# Reading a nanobody interface against an ArnR1-like protein

The starting design is a 121-residue nanobody that sits against the helices and nearby loops of its target, an ArnR1-like winged helix-turn-helix domain-containing protein from Thermoprotei.

Target sequence: MDKRSNSISIDLNVIFRILDVISDQQPHIVNEITAKAGLSKATAVKYIPLLELLGLVEIRGRKPKRVLITEKGLRIYTEMLKLYGLLGIQVP

Starting nanobody: QVQLQESGGGLVQAGGSLRLSCAASGRTLSNRPMGWYRQAPGKERELVATILKGDITDYADSVRGRFTIARDNAKNTVYLQMNSLNPEDTAVYYCNALVRNRDSGRLVFYWGQGTQVTVSS

The predicted pose of the binder on its target:
């Protein structure tokens, strides 16, 4: 029973809200992203390293860490935008 | 809240051109994703074009090279220039915008009511 250590429940809406904040391709600090995306600190701490692992963001510097959307991240954001628009879904 | 109003639709002969406008009110949308969709009778709504911050654009393959999406931030308006129109472009065209609620961070799509484009052969 080892699924907990390698399993992450992924909320695509959380990913989309984070990418939307950073879609201006400027560096953003984590606290700013958390506030604008309406996320708890716990959620941001979980998701931002995941986005880096997936190649959707770069993390630069320390104190503060700065998050920058990658070219792949912007492509994914654009595809999510198109999908949500076609479905007509509100993003919780 | 946000209201979007499309205009510029009408009847045009094949090979002709039209420019659609989408005027936004209620909030300034100069940095927000906006897009054009279309729906022909009996068909599903399909994406036509999107525009992001920094005027990054993308197009459906069926319209690439013929249609151009553009933004006028001063007028809070997005345009769709449609050239080389053919009968398959006949549809109701809808504008949308993705807006972030400042307090909750929730993302909401707003849609216009649509404008009819009819291309005769």
């Amino acid at each position: 029973m080892d699924k907990r250590s390698n399993s992450i429940s992924i909320d695509l809406n959380v990913i989309f809200r984070i990418l939307d904040v950073i879609s201006d391709q400027q560096p953003h600090i984590v606290n700013e992203i958390t506030a604008k995306a309406g996320l708890s600190k716990a959620t941001a701490v979980k998701y931002i390293p995941l986005l880096e692992l997936l190649g959707l963001v770069e993390i630069r510097g320390r104190k503060p860490k700065r998050v920058l959307i990658t070219e792949k991240g912007l492509r994914i954001y654009t595809e999510m935008l198109k999908l949500y628009g076609l479905l007509g879904i509100q993003v919780p | 809240q946000v209201q979007l109003q499309e205009s510029g639709g009408g009847l045009v002969q094949a090979g002709g051109s039209l420019r659609l406008s989408c005027a936004a009110s209620g909030r300034t949308l100069s940095n927000r994703p906006m897009g054009w969709y279309r729906q022909a009778p009996g068909k599903e709504r399909e994406l036509v074009a999107t525009i992001l911050k920094g005027d990054i654009t993308d197009y459906a393959d069926s319209v690439r090279g013929r249609f151009t999406i553009a933004r006028d931030n001063a007028k809070n308006t997005v345009y769709l220039q449609m050239n080389s129109l053919n009968p398959e472009d006949t549809a109701v065209y809808y504008c949308n915008a993705l807006v972030r609620n400042r307090d909750s961070g929730r993302l909401v799509f707003y849609w216009g009511q649509g404008t009819q484009v009819t291309v005769s052969s």

Residues are numbered sequentially along each chain, not by an antibody scheme. All structures and effects here come from computed predictions, not measurements.

In the binder's CDR1, R32 forms a salt bridge with target D20, and P33 rests on target Y77 and L81. In CDR2, K53 lies against target D24, and D58 pairs with target K82 near the like-charged E79.

CDR3 supplies another salt bridge to target D20, from R100. Its L98 and F109 cover a largely nonpolar patch made of target F16, L81, Y84 and G85, while residues 106 to 108 run along the target's tail, Q90 to P92. Framework residues Y37, L47 and W111 meet the target around K82, G85 and L86.

Each variant substitutes binder residues in the best design so far and is compared with it.

## I56Y

Q: Is predicted binding better after I56Y, or not?

A: Not better; about the same, so I56 stays. In CDR2, isoleucine only grazes target Q25 and L74. The larger tyrosine rests on L74 and T78, but the added contact brings no clear benefit.

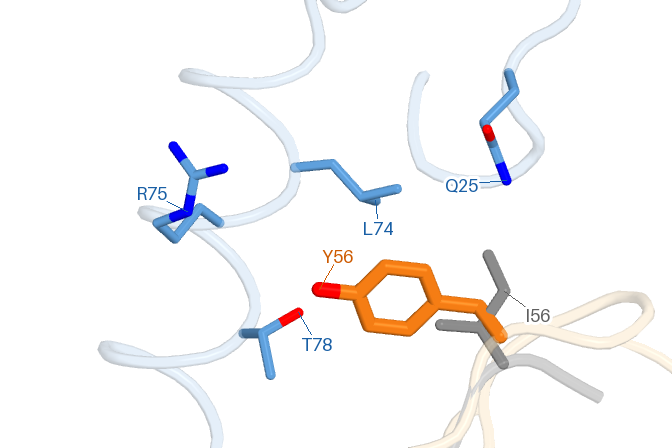
I56Y near target Q25, L74, R75 and T78, with the old side chain gray, the new one orange and target residues blue. Each close-up shows one of several predicted models, with close polar atoms joined by dashes; the description keeps to bonds found in a majority of the models.

## P33D

Q: How does P33D affect modelled recognition of the target?

A: Recognition suffers, and P33 stays. Aspartate keeps proline's contacts with target Y77 and L81 and hydrogen-bonds to Y77, but it brings a negative charge close to target D20. Binder K53 pairs with D20 while binder R32 loses that salt bridge. An acid probably sits poorly between nonpolar surface and another acid.

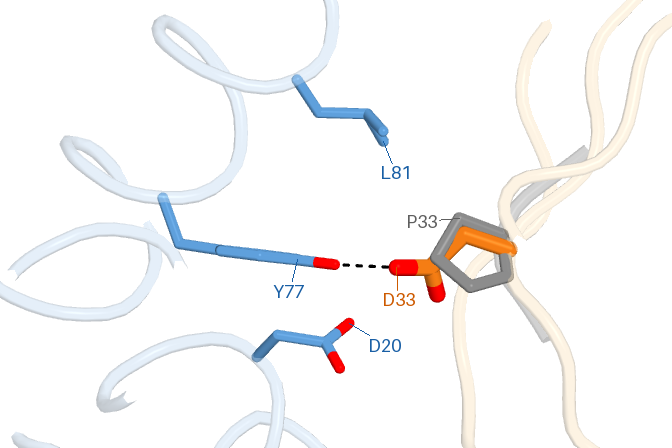
P33D with target D20, Y77 and L81.

## K53P

Q: In what direction, if any, would K53P move predicted binding?

A: Upward, and K53P is carried forward. Lysine lies against target D24, whereas proline touches both S23 and D24, and neighbouring binder L52 settles onto target T78. The rigid ring may hold CDR2 in a shape that suits this surface.

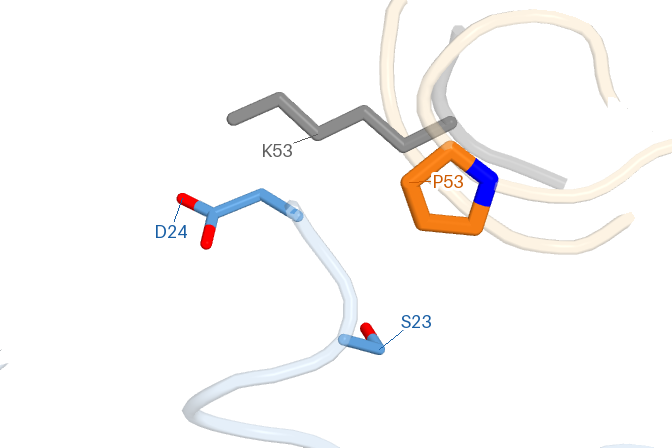
K53P beside target S23 and D24.

## I56L

Q: How does computed binding shift, if at all, with I56L?

A: It hardly shifts, so I56 remains. Leucine turns a glancing contact with target L74 into firmer packing, but rearranging a nonpolar side chain of the same size seems to matter little here.

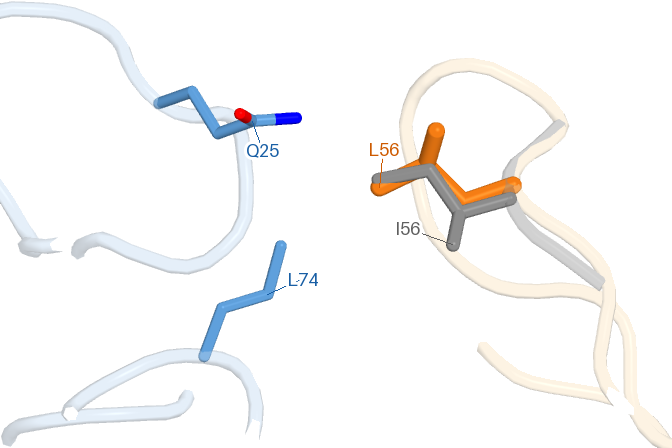
I56L near target Q25 and L74.

## F109Y

Q: Is predicted binding diminished in the F109Y variant?

A: Yes, diminished, and F109 stays. This CDR3 phenylalanine lies on target L81, Y84 and G85. Tyrosine keeps the last two but trades packing on L81 for a hydrogen bond to its backbone. Burying a hydroxyl in this nonpolar spot may cost more than the bond returns.

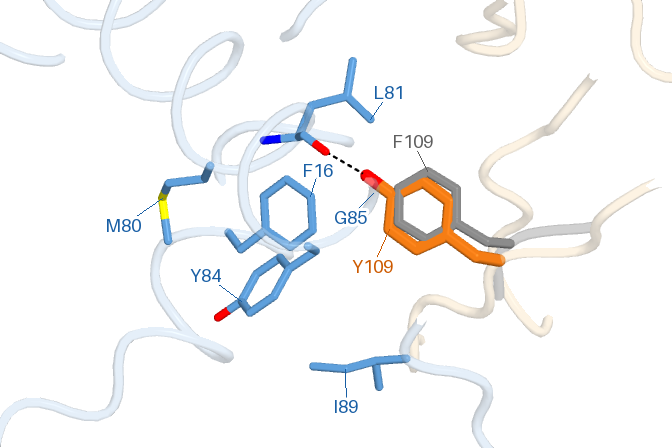
F109Y among target F16, M80, L81, Y84, G85 and I89.

## D58E and L107F

Q: Is modelled binding better after D58E and L107F together, or not?

A: Not. It's far worse, and neither is kept. Beforehand, D58 in CDR2 pairs with target K82, while L107 in CDR3 touches target F16, R17, D20 and V91 and shares a backbone hydrogen bond with V91. With both side chains enlarged, the binder has no reliable placement, and the blame cannot be divided.

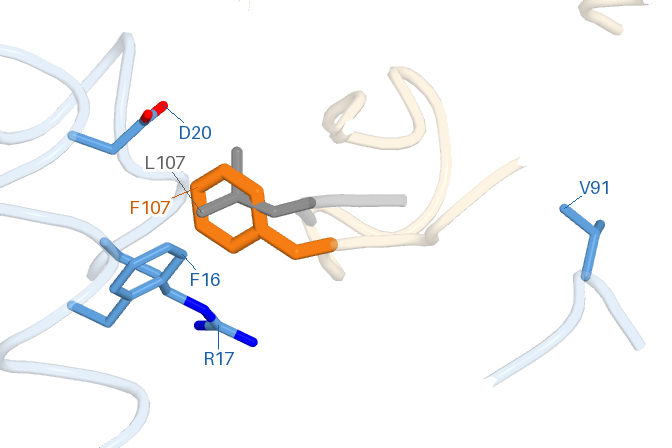
L107F with target F16, R17, D20 and V91.

## L52F

Q: What does L52F do to predicted recognition?

A: Recognition suffers, so L52 stays. Leucine in CDR2 rests on target T78. Phenylalanine reaches L81 as well, but binder F109 loses its own contact with that residue. The new ring may simply displace a more useful one.

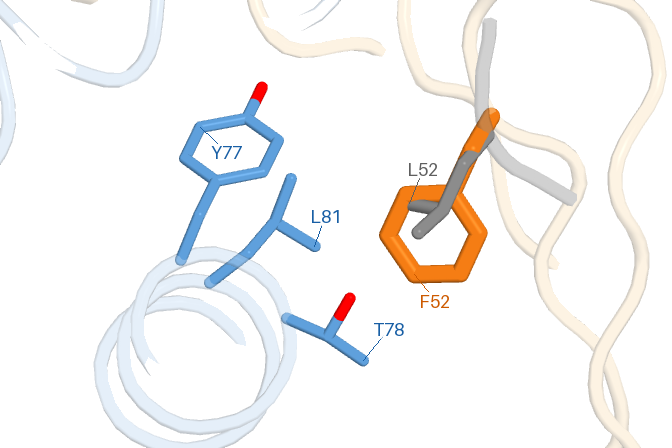
L52F against target Y77, T78 and L81.

## F109R

Q: Which way, if any, would F109R move computed binding?

A: Sharply downward, and it is dropped. With arginine in place of the ring on target L81, Y84 and G85, no dependable pose emerges. This patch offers no acidic side chain to a positive charge, which plausibly explains the result.

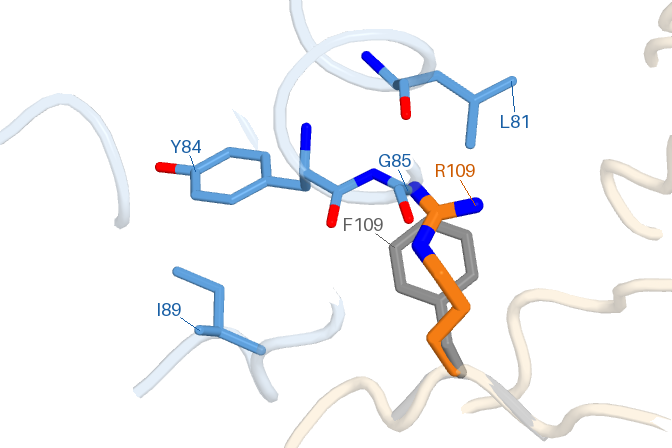
F109R laid onto the earlier design's pose, with target L81, Y84, G85 and I89.

## G105V

Q: How does predicted binding shift, if at all, with G105V?

A: It shifts downward, and G105 stays. The backbone of this CDR3 glycine hydrogen-bonds to target R17. Valine instead touches target A37 and G38, and binder R100 bonds to the backbone of target K36. The loop appears to rearrange, perhaps because branched valine cannot adopt glycine's backbone shape.

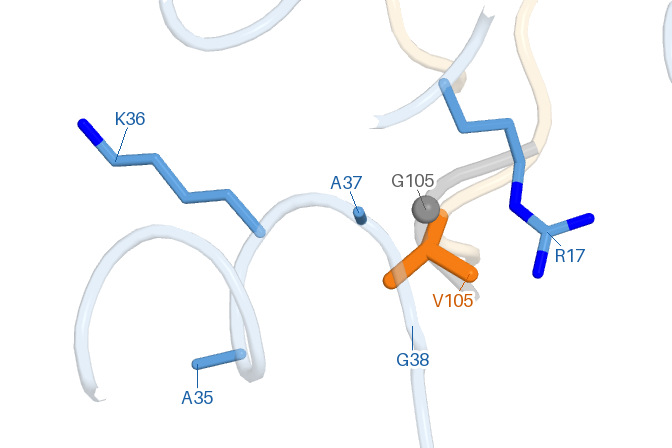
G105V near target R17, A35, K36, A37 and G38.

## R106G

Q: Is modelled binding diminished in the R106G variant?

A: No; it is enhanced, and R106G joins K53P in the best design so far. The CDR3 arginine rests on target P92, while glycine only brushes R17, V91 and P92. Binder Y37 also loses packing on target G85, and binder L107 on target V91, so the contacts do not explain the gain. A freer loop, or one less positive charge near target R17, might.

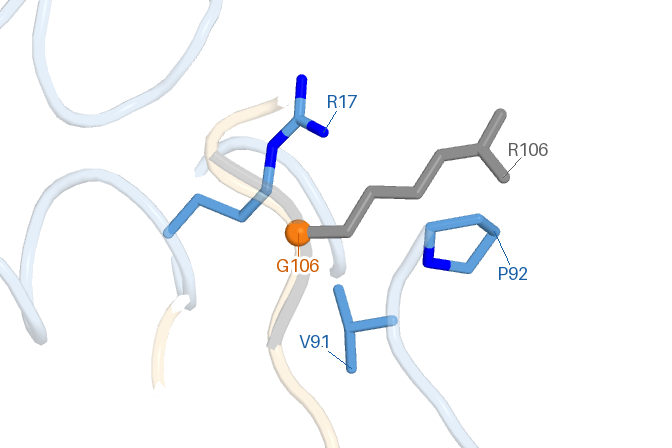
R106G near target R17, V91 and P92.

## G54R

Q: Is predicted binding better after G54R, or not?

A: Not better; essentially unchanged, so G54 stays. This CDR2 glycine has no lasting contact with the target. Arginine reaches target Q25, but that touch at the rim apparently adds little.

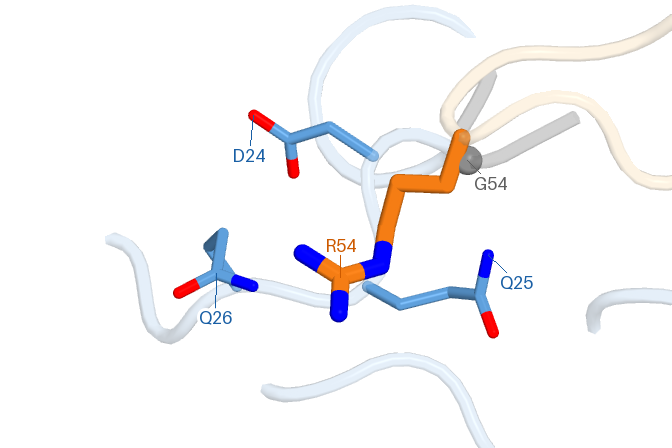
G54R beside target D24, Q25 and Q26.

## P33M and L98F

Q: How do P33M and L98F together affect computed recognition?

A: Recognition suffers badly, and both are discarded. P33 normally lies on target Y77 and L81, and L98 on target F16 and L81. The variant finds no convincing pose. Two larger side chains may crowd the space around L81, though either could be responsible alone.

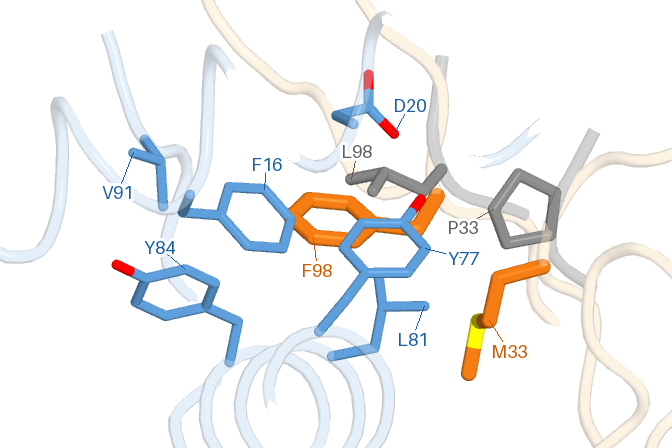
P33M and L98F with target F16, D20, Y77, L81, Y84 and V91.

## D55G and V108I

Q: In what direction, if any, would D55G with V108I move predicted binding?

A: No direction; it stays about level, and neither is kept. Position 55 in CDR2 makes no consistent contact either way, and isoleucine at 108 in CDR3 rests on target Q90 just as valine does. Binder P33 and L52 slip off target Y77 and T78, respectively, at no evident net cost.

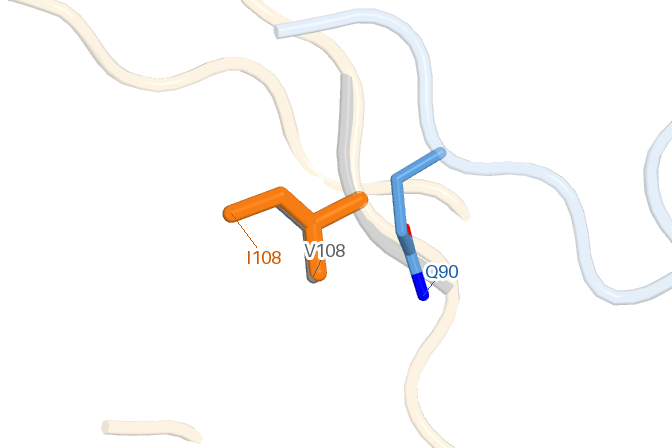
V108I next to target Q90.

## L107Y

Q: How does modelled binding shift, if at all, with L107Y?

A: It shifts steeply downward, so L107 stays. Tyrosine retains leucine's contacts with target F16, R17 and D20 and the backbone bond to V91, adding packing on V91 and a hydrogen bond to D20. However, binder R100 loses its salt bridge to target D20, and binder P33 leaves target Y77. The bulky ring probably gains its contacts at the expense of its neighbours.

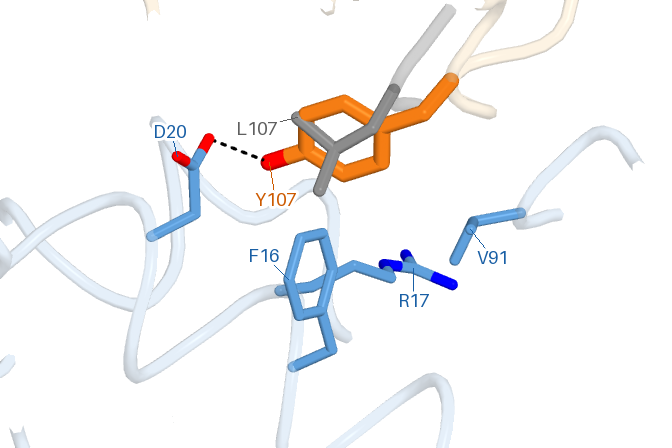
L107Y with target F16, R17, D20 and V91.

## L98V and L107F

Q: Is predicted binding diminished in the variant with L98V and L107F?

A: Yes, greatly, and both leucines stay. Each touches target F16, with L98 also on L81 and L107 also on R17 and D20. Shrinking one while enlarging the other leaves no trustworthy pose. Every variant with a ring at 107 has fared badly, which casts suspicion on L107F without clearing L98V.

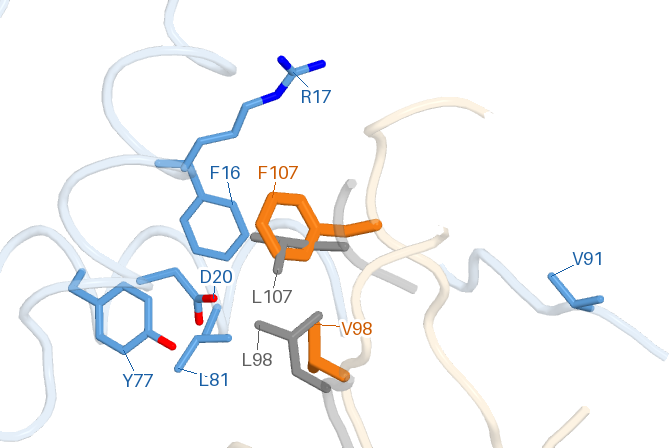
L98V and L107F with target F16, R17, D20, Y77, L81 and V91.

## P33F

Q: Is computed binding better after P33F, or not?

A: Not. It's much worse, and P33 remains. Phenylalanine keeps proline's contact with target L81 but loses Y77, and binder L52 comes off target T78. Since aspartate also fares poorly here, the site seems to want something both compact and nonpolar.

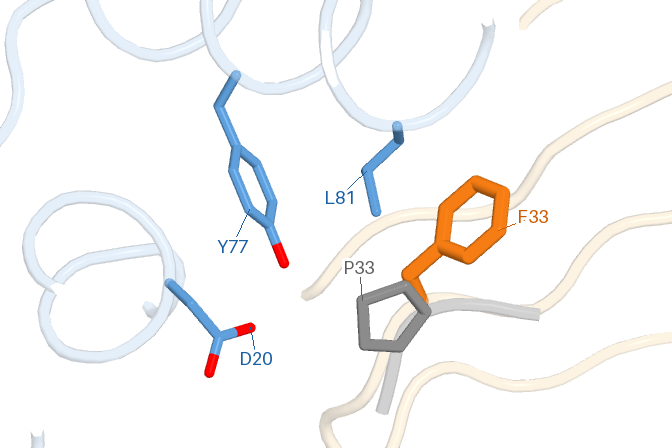
P33F with target D20, Y77 and L81.

## G54R and I56Y

Q: What do G54R and I56Y together do to predicted recognition?

A: Recognition improves, and both are carried forward. R54 touches target Q25, which glycine did not, and Y56 replaces isoleucine's faint contacts with packing on target L74 and a hydrogen bond to E71. Binder P53 gains a backbone hydrogen bond to target Q25 and binder L52 meets target Y77, although binder L107 leaves target R17.

Each substitution is neutral singly, so they may cooperate in seating CDR2. However, I56Y was tried alone only on the starting design, so K53P or R106G could instead be what makes it useful.

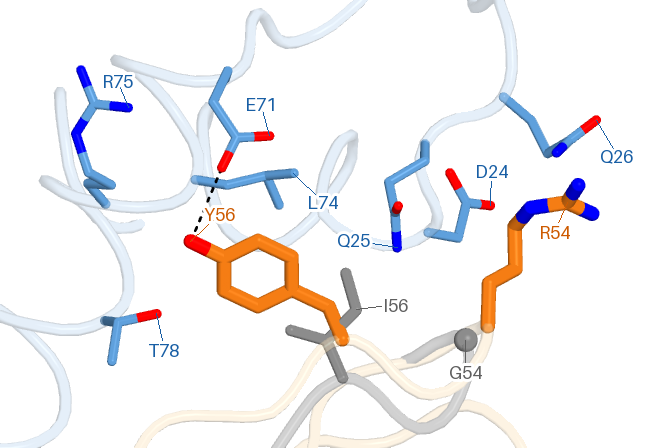
G54R and I56Y with target D24, Q25, Q26, E71, L74, R75 and T78.

## F109L

Q: Which way, if any, would F109L move modelled binding?

A: Far downward, and F109 stays. Leucine keeps target Y84 but loses L81 and G85, and the binder's CDR2 gives up its links to target Q25 and E71. Being nonpolar is apparently not enough: a broad ring here may help position the whole binder.

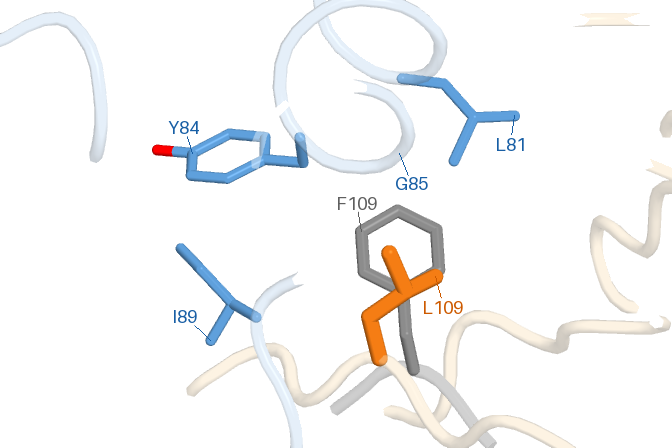
F109L with target L81, Y84, G85 and I89.

## L107K and F109W

Q: How does predicted binding shift, if at all, with L107K and F109W?

A: It shifts downward, and neither is kept. Lysine gives up leucine's contact with target F16, gaining a salt bridge to D20 and a hydrogen bond to the backbone of P92. Tryptophan adds target V91 to phenylalanine's contacts. Meanwhile binder P33, L98 and W111 lose target Y77, L81 and G85, respectively. That lost packing may outweigh the new bonds, but neither substitution can be singled out.

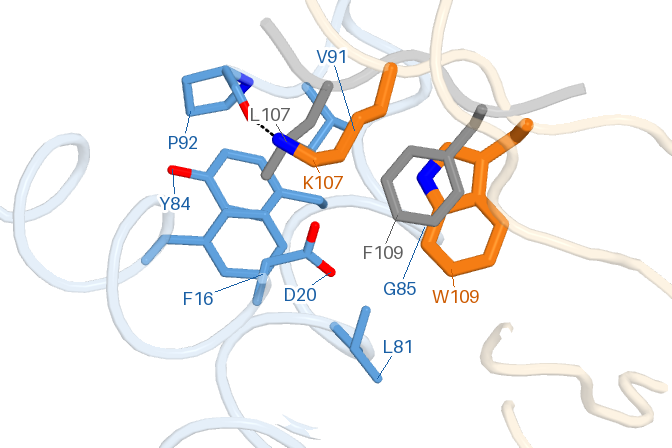
L107K and F109W with target F16, D20, L81, Y84, G85, V91 and P92.

## What this target wants from a binder

The best design overall carries K53P, G54R, I56Y and R106G. It is predicted to bind far better than the start, and its interface is modelled with confidence.

Final nanobody: QVQLQESGGGLVQAGGSLRLSCAASGRTLSNRPMGWYRQAPGKERELVATILPRDYTDYADSVRGRFTIARDNAKNTVYLQMNSLNPEDTAVYYCNALVRNRDSGGLVFYWGQGTQVTVSS

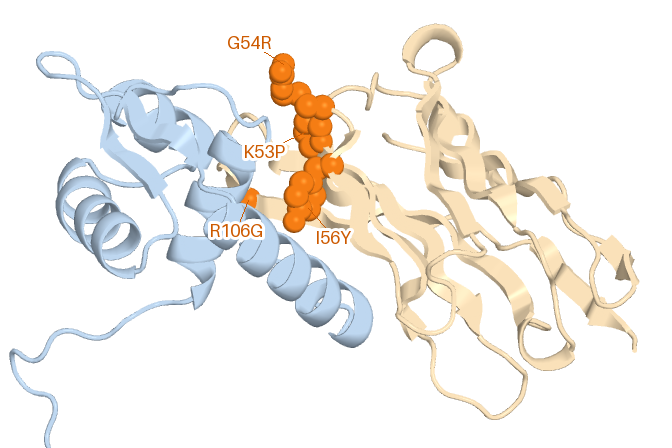
The whole final complex, with the target pale blue, the binder pale orange and side chains that differ from the start as orange spheres.

The predictions favor a closely fitted nonpolar core over target F16, Y77, L81, Y84 and G85. On the binder, that means compact proline at 33, leucine at 52 and 107, and phenylalanine at 109. L98 belongs to this core too, though it was only changed in pairs. Beside the core, binder R32 and R100 keep salt bridges to target D20, and the backbone of 107 bonds to target V91.

At the edges, the predictions favor proline at binder 53 against target S23 and D24, and R54 together with Y56 to engage target Q25, E71 and L74. They also prefer glycine at binder 105 and 106.

They disfavor an acid at binder 33, larger rings at 33, 52 or 107, and a hydroxyl, a charge or a smaller side chain at 109. Against this target, an extra contact is expected to be a poor trade when it disturbs the core packing or the salt bridges to D20.